User: How can a nanobody grip a surface where exposed aromatic and aliphatic side chains lie among charged and polar ones? That is the problem at this site on adenosylcobinamide kinase.

Target sequence: MRRIILITGGARSGKSTYAEKLALSLSPNPVYLATARIWDEEFRKRVIHHQERRGPEWTNIEEDKELSRHSLSGRTVLIDCITLWCTNFFFDLDADTDRSLAAAKAEFDRFTAQDATFIFVTNEIGMGGTSENEIQRKFTDMQGWMNQYVASRADEVILMVSGIATKIKCE

Starting nanobody: QLQLVESGGGLVQAGGSMRLSCAASGTTSYYIMGWHRQAPGKQRELVAKIFGRAAEYDDSVKGRFTISRDNTKNTVYLQMNSLKVEDTAVYYCAAEILADPSISYWGQGTQVTVSS

A model of the two together, with the target as the first chain:
């Protein structure tokens, strides 16, 4: 049976640790799907270190945009994270909010049509930084609307604050 | 931490051109890269920002300045044409994290002086 879980919160809120524990509680061999683009050797080393820390029970996939190219039926999949995944669309589409959001929604729908347990991690990004620039505002809008889209389709939404999990949507 | 080092500043005559460079210690791909400037006795102000190929400019420099980036060199440029005396300032390179806007990095600045 398909199940969608969204875990959200601020930076250093405990989202990743909670999501990893949840995935392991649901499967002895969960999938870790990393959405960050790897652009240099130093970042590659950090990725390998995190893979080694997580241990051999994890299947690791690197996929920056096309989540649905991976056949994951019957699996428990931790997608880390929606925020970085959105940056990839936003970068490729020249900071076009509407096109980026539409592309991300379409890919989400294709990916989650599979019969799997999906655990998505995302950030609650506030409006504008101290600079108040247009590019940041556009991304904040995209991220917020994408989080709403995912949350509307999720069976559970969990908010992490200071390492404490609170279910804000459940079935 | 991302380290940013500006270069290319100096003295230039009004009407002239100058290119500033900002070398980053790592990739700039997930950053909004930008140039700011501070004239004596004034607040620091945004000049230009770039993310990917998308750029935005302060109205005072539109049509005269161009921001660009070379991701293979982790370098951001500011091409300044038709320089005016009022463009005289210390120019700073900045990087803002798109995914976490509470985090930003700044260079030490490079002086641009436009003489009449």
């Amino acid at each position: 049976m398909r199940r969608i879980i969204l875990i959200t919160g601020g930076a250093r809120s405990g989202k990743s640790t909670y999501a990893e524990k949840l995935a392991l509680s649901l499967s002895p061999n969960p999938v870790y799907l990393a959405t960050a683009r790897i652009w240099d050797e130093e970042f590659r080393k950090r990725v390998i270190h995190h893979q080694e820390r997580r241990g051999p029970e994890w299947t690791n996939i690197e996929e920056d945009k096309e989540l649905s190219r991976h056949s994951l039926s019957g699996r428990t999949v931790l997608i880390d994270c929606i925020t970085l995944w959105c940056t990839n669309f936003f970068f490729d589409l020249d900071a076009d909010t509407d096109r980026s959001l539409a592309a991300a929604k379409a890919e989400f729908d294709r990916f989650t049509a599979q019969d799997a347990t999906f655990i998505f991690v995302t950030n609650e990004i506030g409006m504008g930084g101290t600079s108040e620039n247009e590019i940041q505002r556009k991304f904040t809008d995209m991220q917020g609307w994408m989080n709403q889209y995912v949350a509307s389709r999720a069976d559970e939404v969990i908010l992490m604050v200071s390492g404490i999990a609170t279910k804000i949507k459940c079935e | 931490q991302l380290q940013l080092v500006e270069s290319g500043g100096g003295l230039v005559q009004a009407g002239g051109s100058m290119r500033l460079s900002c070398a980053a210690s790592g990739t700039t791909s997930y950053y909004i890269m930008g140039w700011h400037r501070q004239a004596p006795g004034k607040q620091r102000e945004l000049v230009a920002k770039i993310f990917g190929r998308a750029a935005e400019y302060d109205d005072s420099v539109k049509g005269r300045f161009t921001i660009s980036r070379d991701n293979t060199k982790n370098t951001v440029y500011l091409q300044m044409n038709s320089l005016k005396v009022e463009d005289t300032a210390v120019y700073y390179c900045a990087a803002e994290i798109l995914a976490d806007p509470s985090i930003s990095y700044w260079g030490q600045g490079t002086q641009v002086t436009v003489s009449s």

Model: It has to cover the nonpolar groups while giving partners to the polar groups it buries. All structures and binding effects here come from computation, not measurement. Numbering runs sequentially along each chain, with no antibody scheme.

At the start, binder Y30 in CDR1 lies against target R37, W39, L84 and T87. In CDR2, F51 meets target F90, F91 and I135, while R53 pairs with target D94. In CDR3, L98 contacts target helix residues T87, F90, Q136 and F139. Each step mutates the best binder so far, called the reference, and is compared with it.

User: What happens with G to I at position 52 and L to G at position 98?

Model: The pair is predicted to be severely damaging. No reliable binding pose emerges, so the new contacts are unknown. G52 only grazes target F91, whereas glycine at 98 removes a well-packed side chain and probably loosens CDR3. Either mutation could contribute.

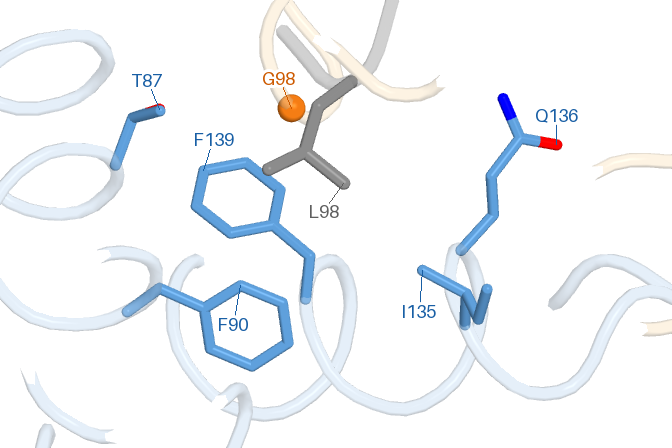
L to G at position 98 near target T87, F90 and F139, with the old side chain gray, the new residue orange and target residues blue. Only one of the repeated predictions is pictured each time, with dashes for its possible hydrogen bonds; the description keeps to bonds found in a majority of the models.

User: And T to S at position 27 with R to I at position 53?

Model: These are predicted to be tolerated, and the reference stays. T27 rests against target W39, while serine only brushes W39 and D40. Isoleucine still touches target D94 but cannot form arginine's salt bridge, which suggests that this charge pair is dispensable.

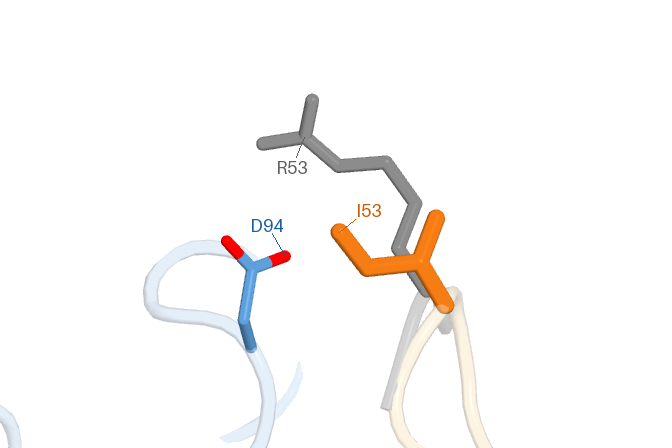
R to I at position 53, beside target D94.

User: What about R to Y at position 53?

Model: It ranks lower. The packing and salt bridge with target D94 give way to a hydrogen bond from the binder backbone. Since isoleucine also lacks the charge, the lost packing or the ring's bulk is the likelier cause.

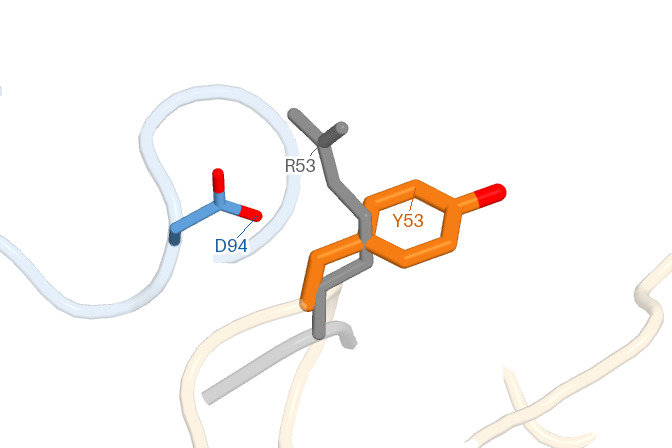
Target D94 with R to Y at position 53.

User: What does L to G at position 98 do alongside P to N at position 101?

Model: This step is predicted to weaken binding greatly, and the complex cannot be modelled with confidence. In the reference, both residues lie against target Q136. Removing proline's constraint while adding glycine may leave CDR3 too flexible, besides costing nonpolar contact.

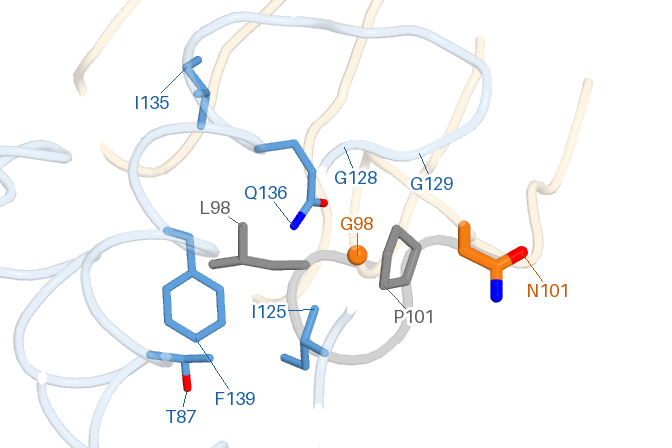
L to G at position 98 and P to N at position 101, overlaid on the reference pose near target T87, Q136 and F139.

User: And L to N at position 98 alone?

Model: That is predicted to be damaging. Asparagine keeps contact with target F139 but loses T87, F90 and the backbone hydrogen bond to Q136. It is close to leucine in size, so its polar amide seems poorly suited to this largely nonpolar patch.

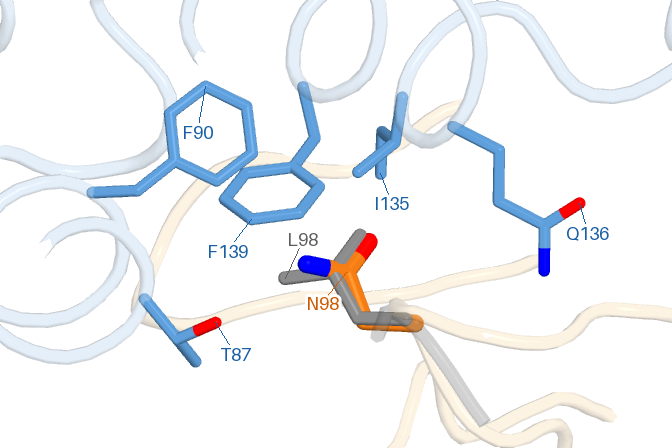
L to N at position 98, among target T87, F90, Q136 and F139.

User: How do S to W at position 29 and G to Y at position 52 fare?

Model: The variant ranks lower. Both original residues skim target F91; both new rings press against it, and tryptophan also reaches target W39. However, binder Y30 loses its packing on target R37, R53 its packing on target D94, and E56 its hydrogen bond to target E134. The added bulk may displace existing contacts.

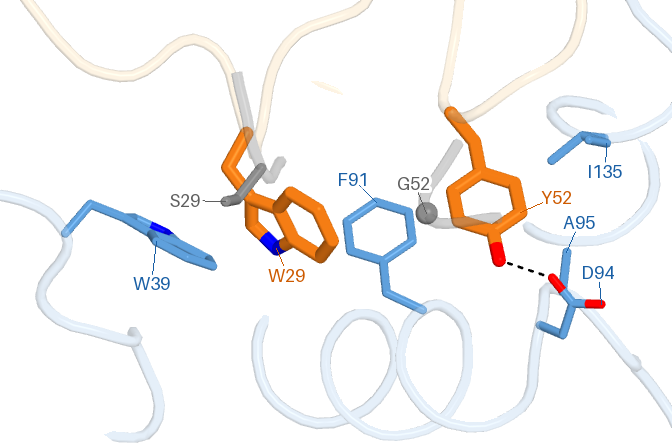
S to W at position 29 and G to Y at position 52, near target W39, F91 and D94.

User: What about A to K at position 54?

Model: It is predicted to be advantageous and becomes the reference. Alanine touches target D94, whereas the longer lysine reaches target A95 and I135. Binder S29 and E56 gain packing, though Y30 loses some. The added contact apparently outweighs having target K138's like charge nearby.

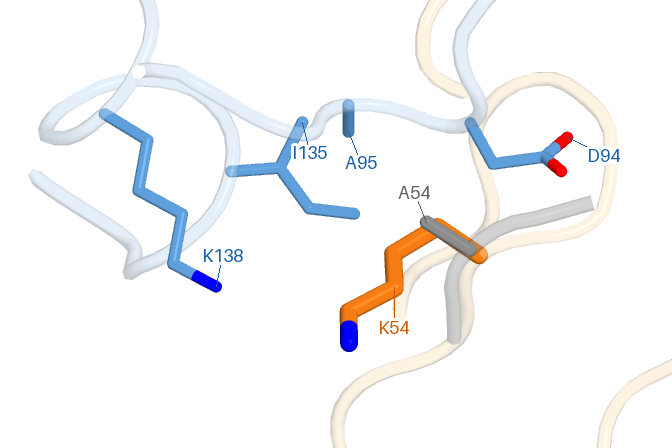
A to K at position 54, with target D94, A95, I135 and K138.

User: And F to S at position 51 with E to D at position 56?

Model: Binding is predicted to weaken sharply, with no dependable pose. Serine removes the ring that covers target F90, F91 and I135. Aspartate shortens the side chain that hydrogen bonds to the target backbone at E134 and I135. Their separate costs are unknown.

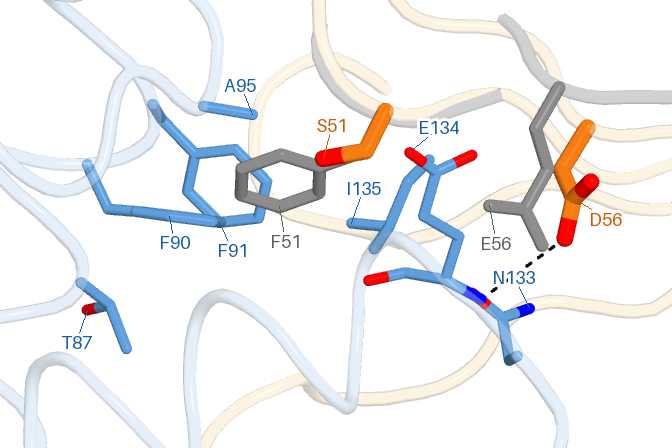
F to S at position 51 and E to D at position 56, near target F90, F91, E134 and I135.

User: What follows from K to H at position 49 and G to S at position 52?

Model: Together they are predicted to strengthen binding, and both enter the reference. Lysine simply touches target N133; histidine hydrogen bonds to it and also contacts target E134 and I135. Serine adds hydrogen bonds to target D94 and the F91 backbone, and binder E56 gains a salt bridge with target K138. Both mutations supply polar partners, so neither takes sole credit.

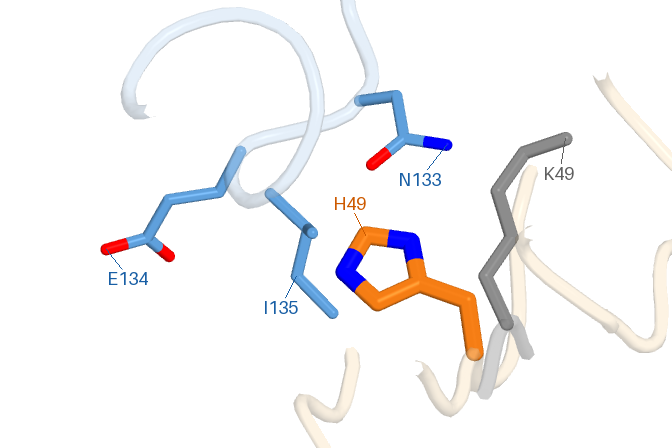
K to H at position 49, beside target N133, E134 and I135.

User: How about I to H at position 97 with L to Y at position 98?

Model: This ranks far lower. The backbone hydrogen bond to target Q136 moves from binder position 98 to 97. Tyrosine hydrogen bonds to target T87 but loses leucine's packing on F90 and Q136, and binder E56 loses its salt bridge. The larger ring may reseat the loop unfavorably.

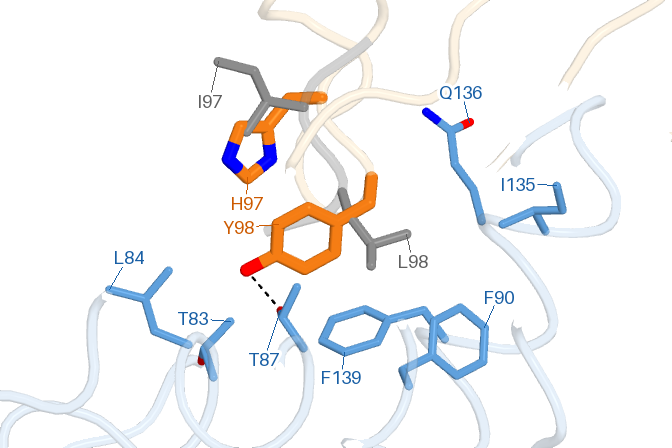
I to H at position 97 and L to Y at position 98, near target T87, F90, Q136 and F139.

User: And S to Y at position 52?

Model: It is predicted to be strongly damaging. Tyrosine touches target F91 and D94 but makes neither of serine's hydrogen bonds, and neighboring binder R53 loses its packing and backbone hydrogen bond there. A hydroxyl seems useful here only when held close to the main chain.

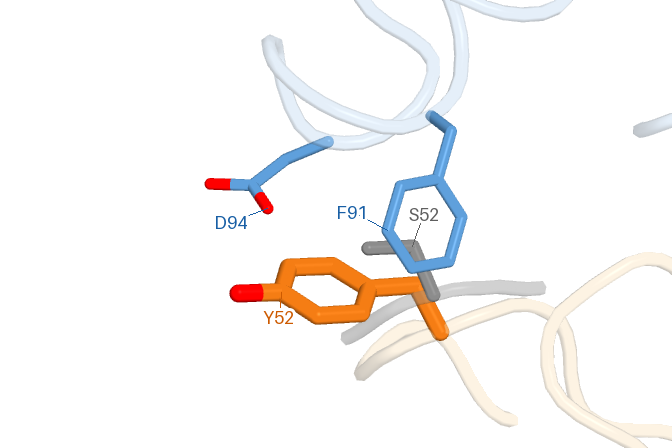
S to Y at position 52, with target F91 and D94.

User: What does L to F at position 98 do?

Model: It is predicted to weaken binding greatly. Phenylalanine keeps leucine's packing partners and adds target I135, yet the backbone hydrogen bond to target Q136 disappears, as does binder E56's salt bridge. Nonpolar character alone appears insufficient: the shape must also let the polar contacts form.

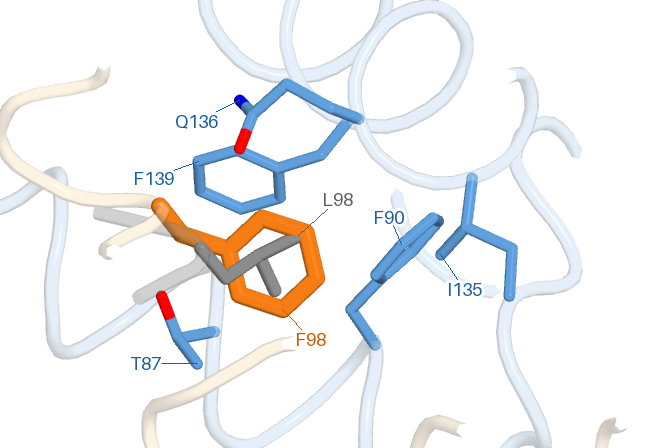
L to F at position 98, among target F90, I135, Q136 and F139.

User: What about S to R at position 52 with S to P at position 102?

Model: The pair ranks much lower. Arginine forms a salt bridge with target D94 and hydrogen bonds to the F91 and D92 backbone, but the pose shifts and binder I32 leaves target N133 and Q136. Proline loses serine's faint contact with target R12. The local gains may come at the expense of the wider fit.

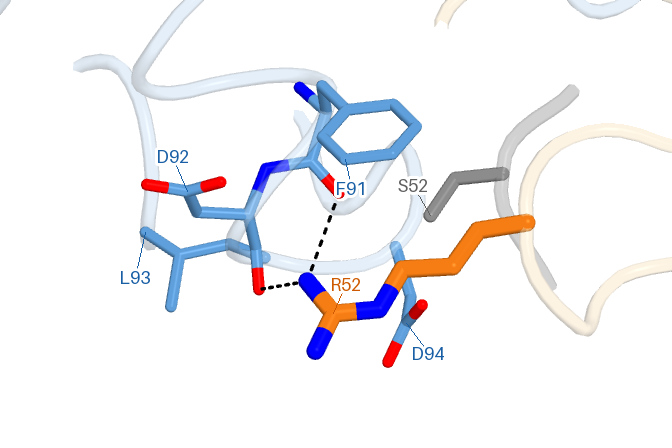
S to R at position 52, beside target F91, D92 and D94.

User: And S to M at position 52 with D to W at position 100?

Model: This step is predicted to be highly damaging. Methionine keeps contact with target F91 but lacks serine's hydrogen bonds. Tryptophan gives up aspartate's salt bridge with target R12 and scarcely reaches target N123. Both trade polar interactions for bulk, apparently with little return.

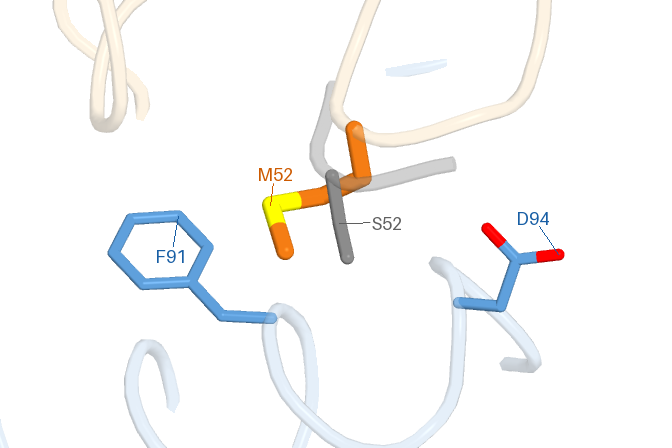
S to M at position 52, near target F91 and D94.

User: How do I to Y at position 97 and L to I at position 98 fare?

Model: They rank higher and are carried into the reference. Position 97 remains at the fringe of the interface. I98 retains packing on target T87, F90 and F139, and the backbone hydrogen bond to Q136. Binder Y30 gains contacts with target R37, L84 and T87, while E96 loses its hydrogen bond to target N133. The benefit may be indirect, since the local contacts do not explain it.

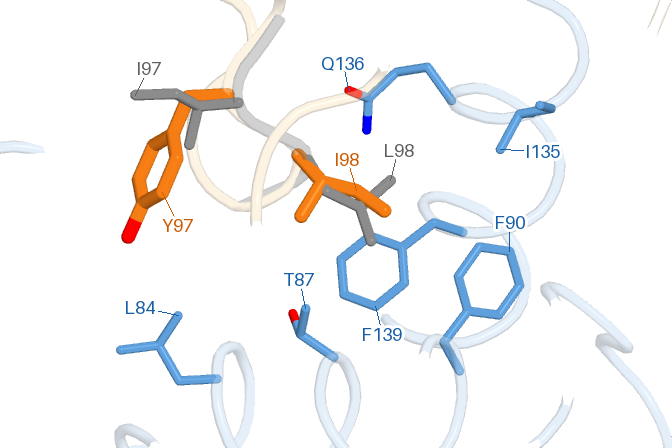
I to Y at position 97 and L to I at position 98, near target L84, F90, Q136 and F139.

User: What about Y to R at position 97 with S to T at position 102?

Model: The ranking is essentially unchanged, so the reference stands. Arginine, like tyrosine, only grazes target Q136, and threonine loses a marginal contact with target R12. Neither side chain seems to contribute much.

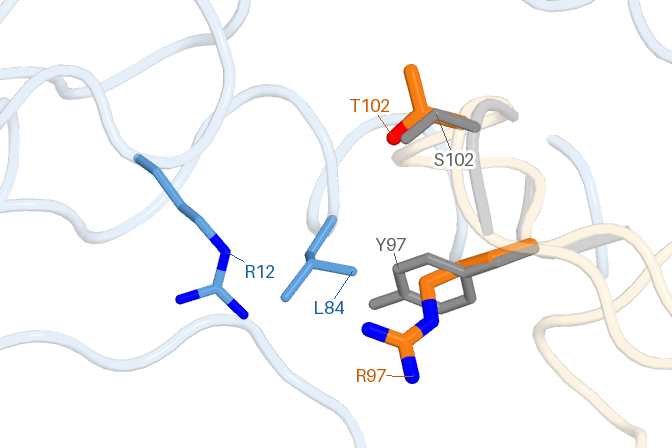
Y to R at position 97 and S to T at position 102, with target R12 and L84.

User: And T to Q at position 27?

Model: It is predicted to be tolerated but is not kept. Glutamine maintains contact with target W39 and adds D40, while binder D100 loses its salt bridge with target R12. These changes may be minor or may cancel.

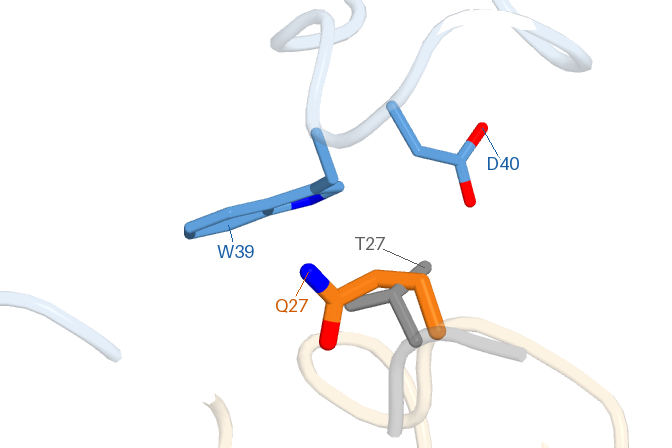
T to Q at position 27, beside target W39 and D40.

User: Which design ranks highest overall?

Model: The design carrying H49, S52, K54, Y97 and I98 ranks far above the start, with a confidently predicted interface.

Its sequence: QLQLVESGGGLVQAGGSMRLSCAASGTTSYYIMGWHRQAPGKQRELVAHIFSRKAEYDDSVKGRFTISRDNTKNTVYLQMNSLKVEDTAVYYCAAEYIADPSISYWGQGTQVTVSS

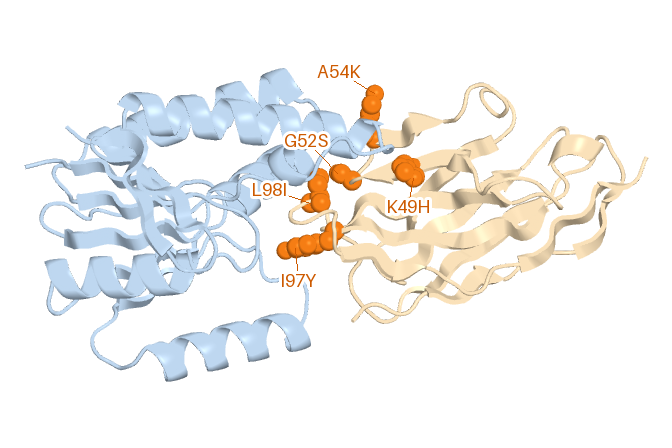
The final complex, with the target pale blue, the binder pale orange and side chains that differ from the start as orange spheres.

User: What does this target want from a binder?

Model: The predictions favor a branched aliphatic residue at binder position 98, covering target T87, F90 and F139 while preserving the backbone hydrogen bond to Q136. Binder Y30 and F51 supply aromatic packing, although neither is mutated alone.

Around that core, they favor a small hydrogen bonding residue at 52 for target F91 and D94, together with histidine at 49 for target N133. Lysine's reach suits position 54, and E56 pairs with target K138. Binder positions 27, 97 and 102 appear more permissive.

They disfavor glycine, asparagine or aromatic rings at 98, large side chains at 52, tyrosine at 53, and shortening 51 and 56 together. Extra local contact is not expected to help when it disrupts the surrounding hydrogen bonds and packing.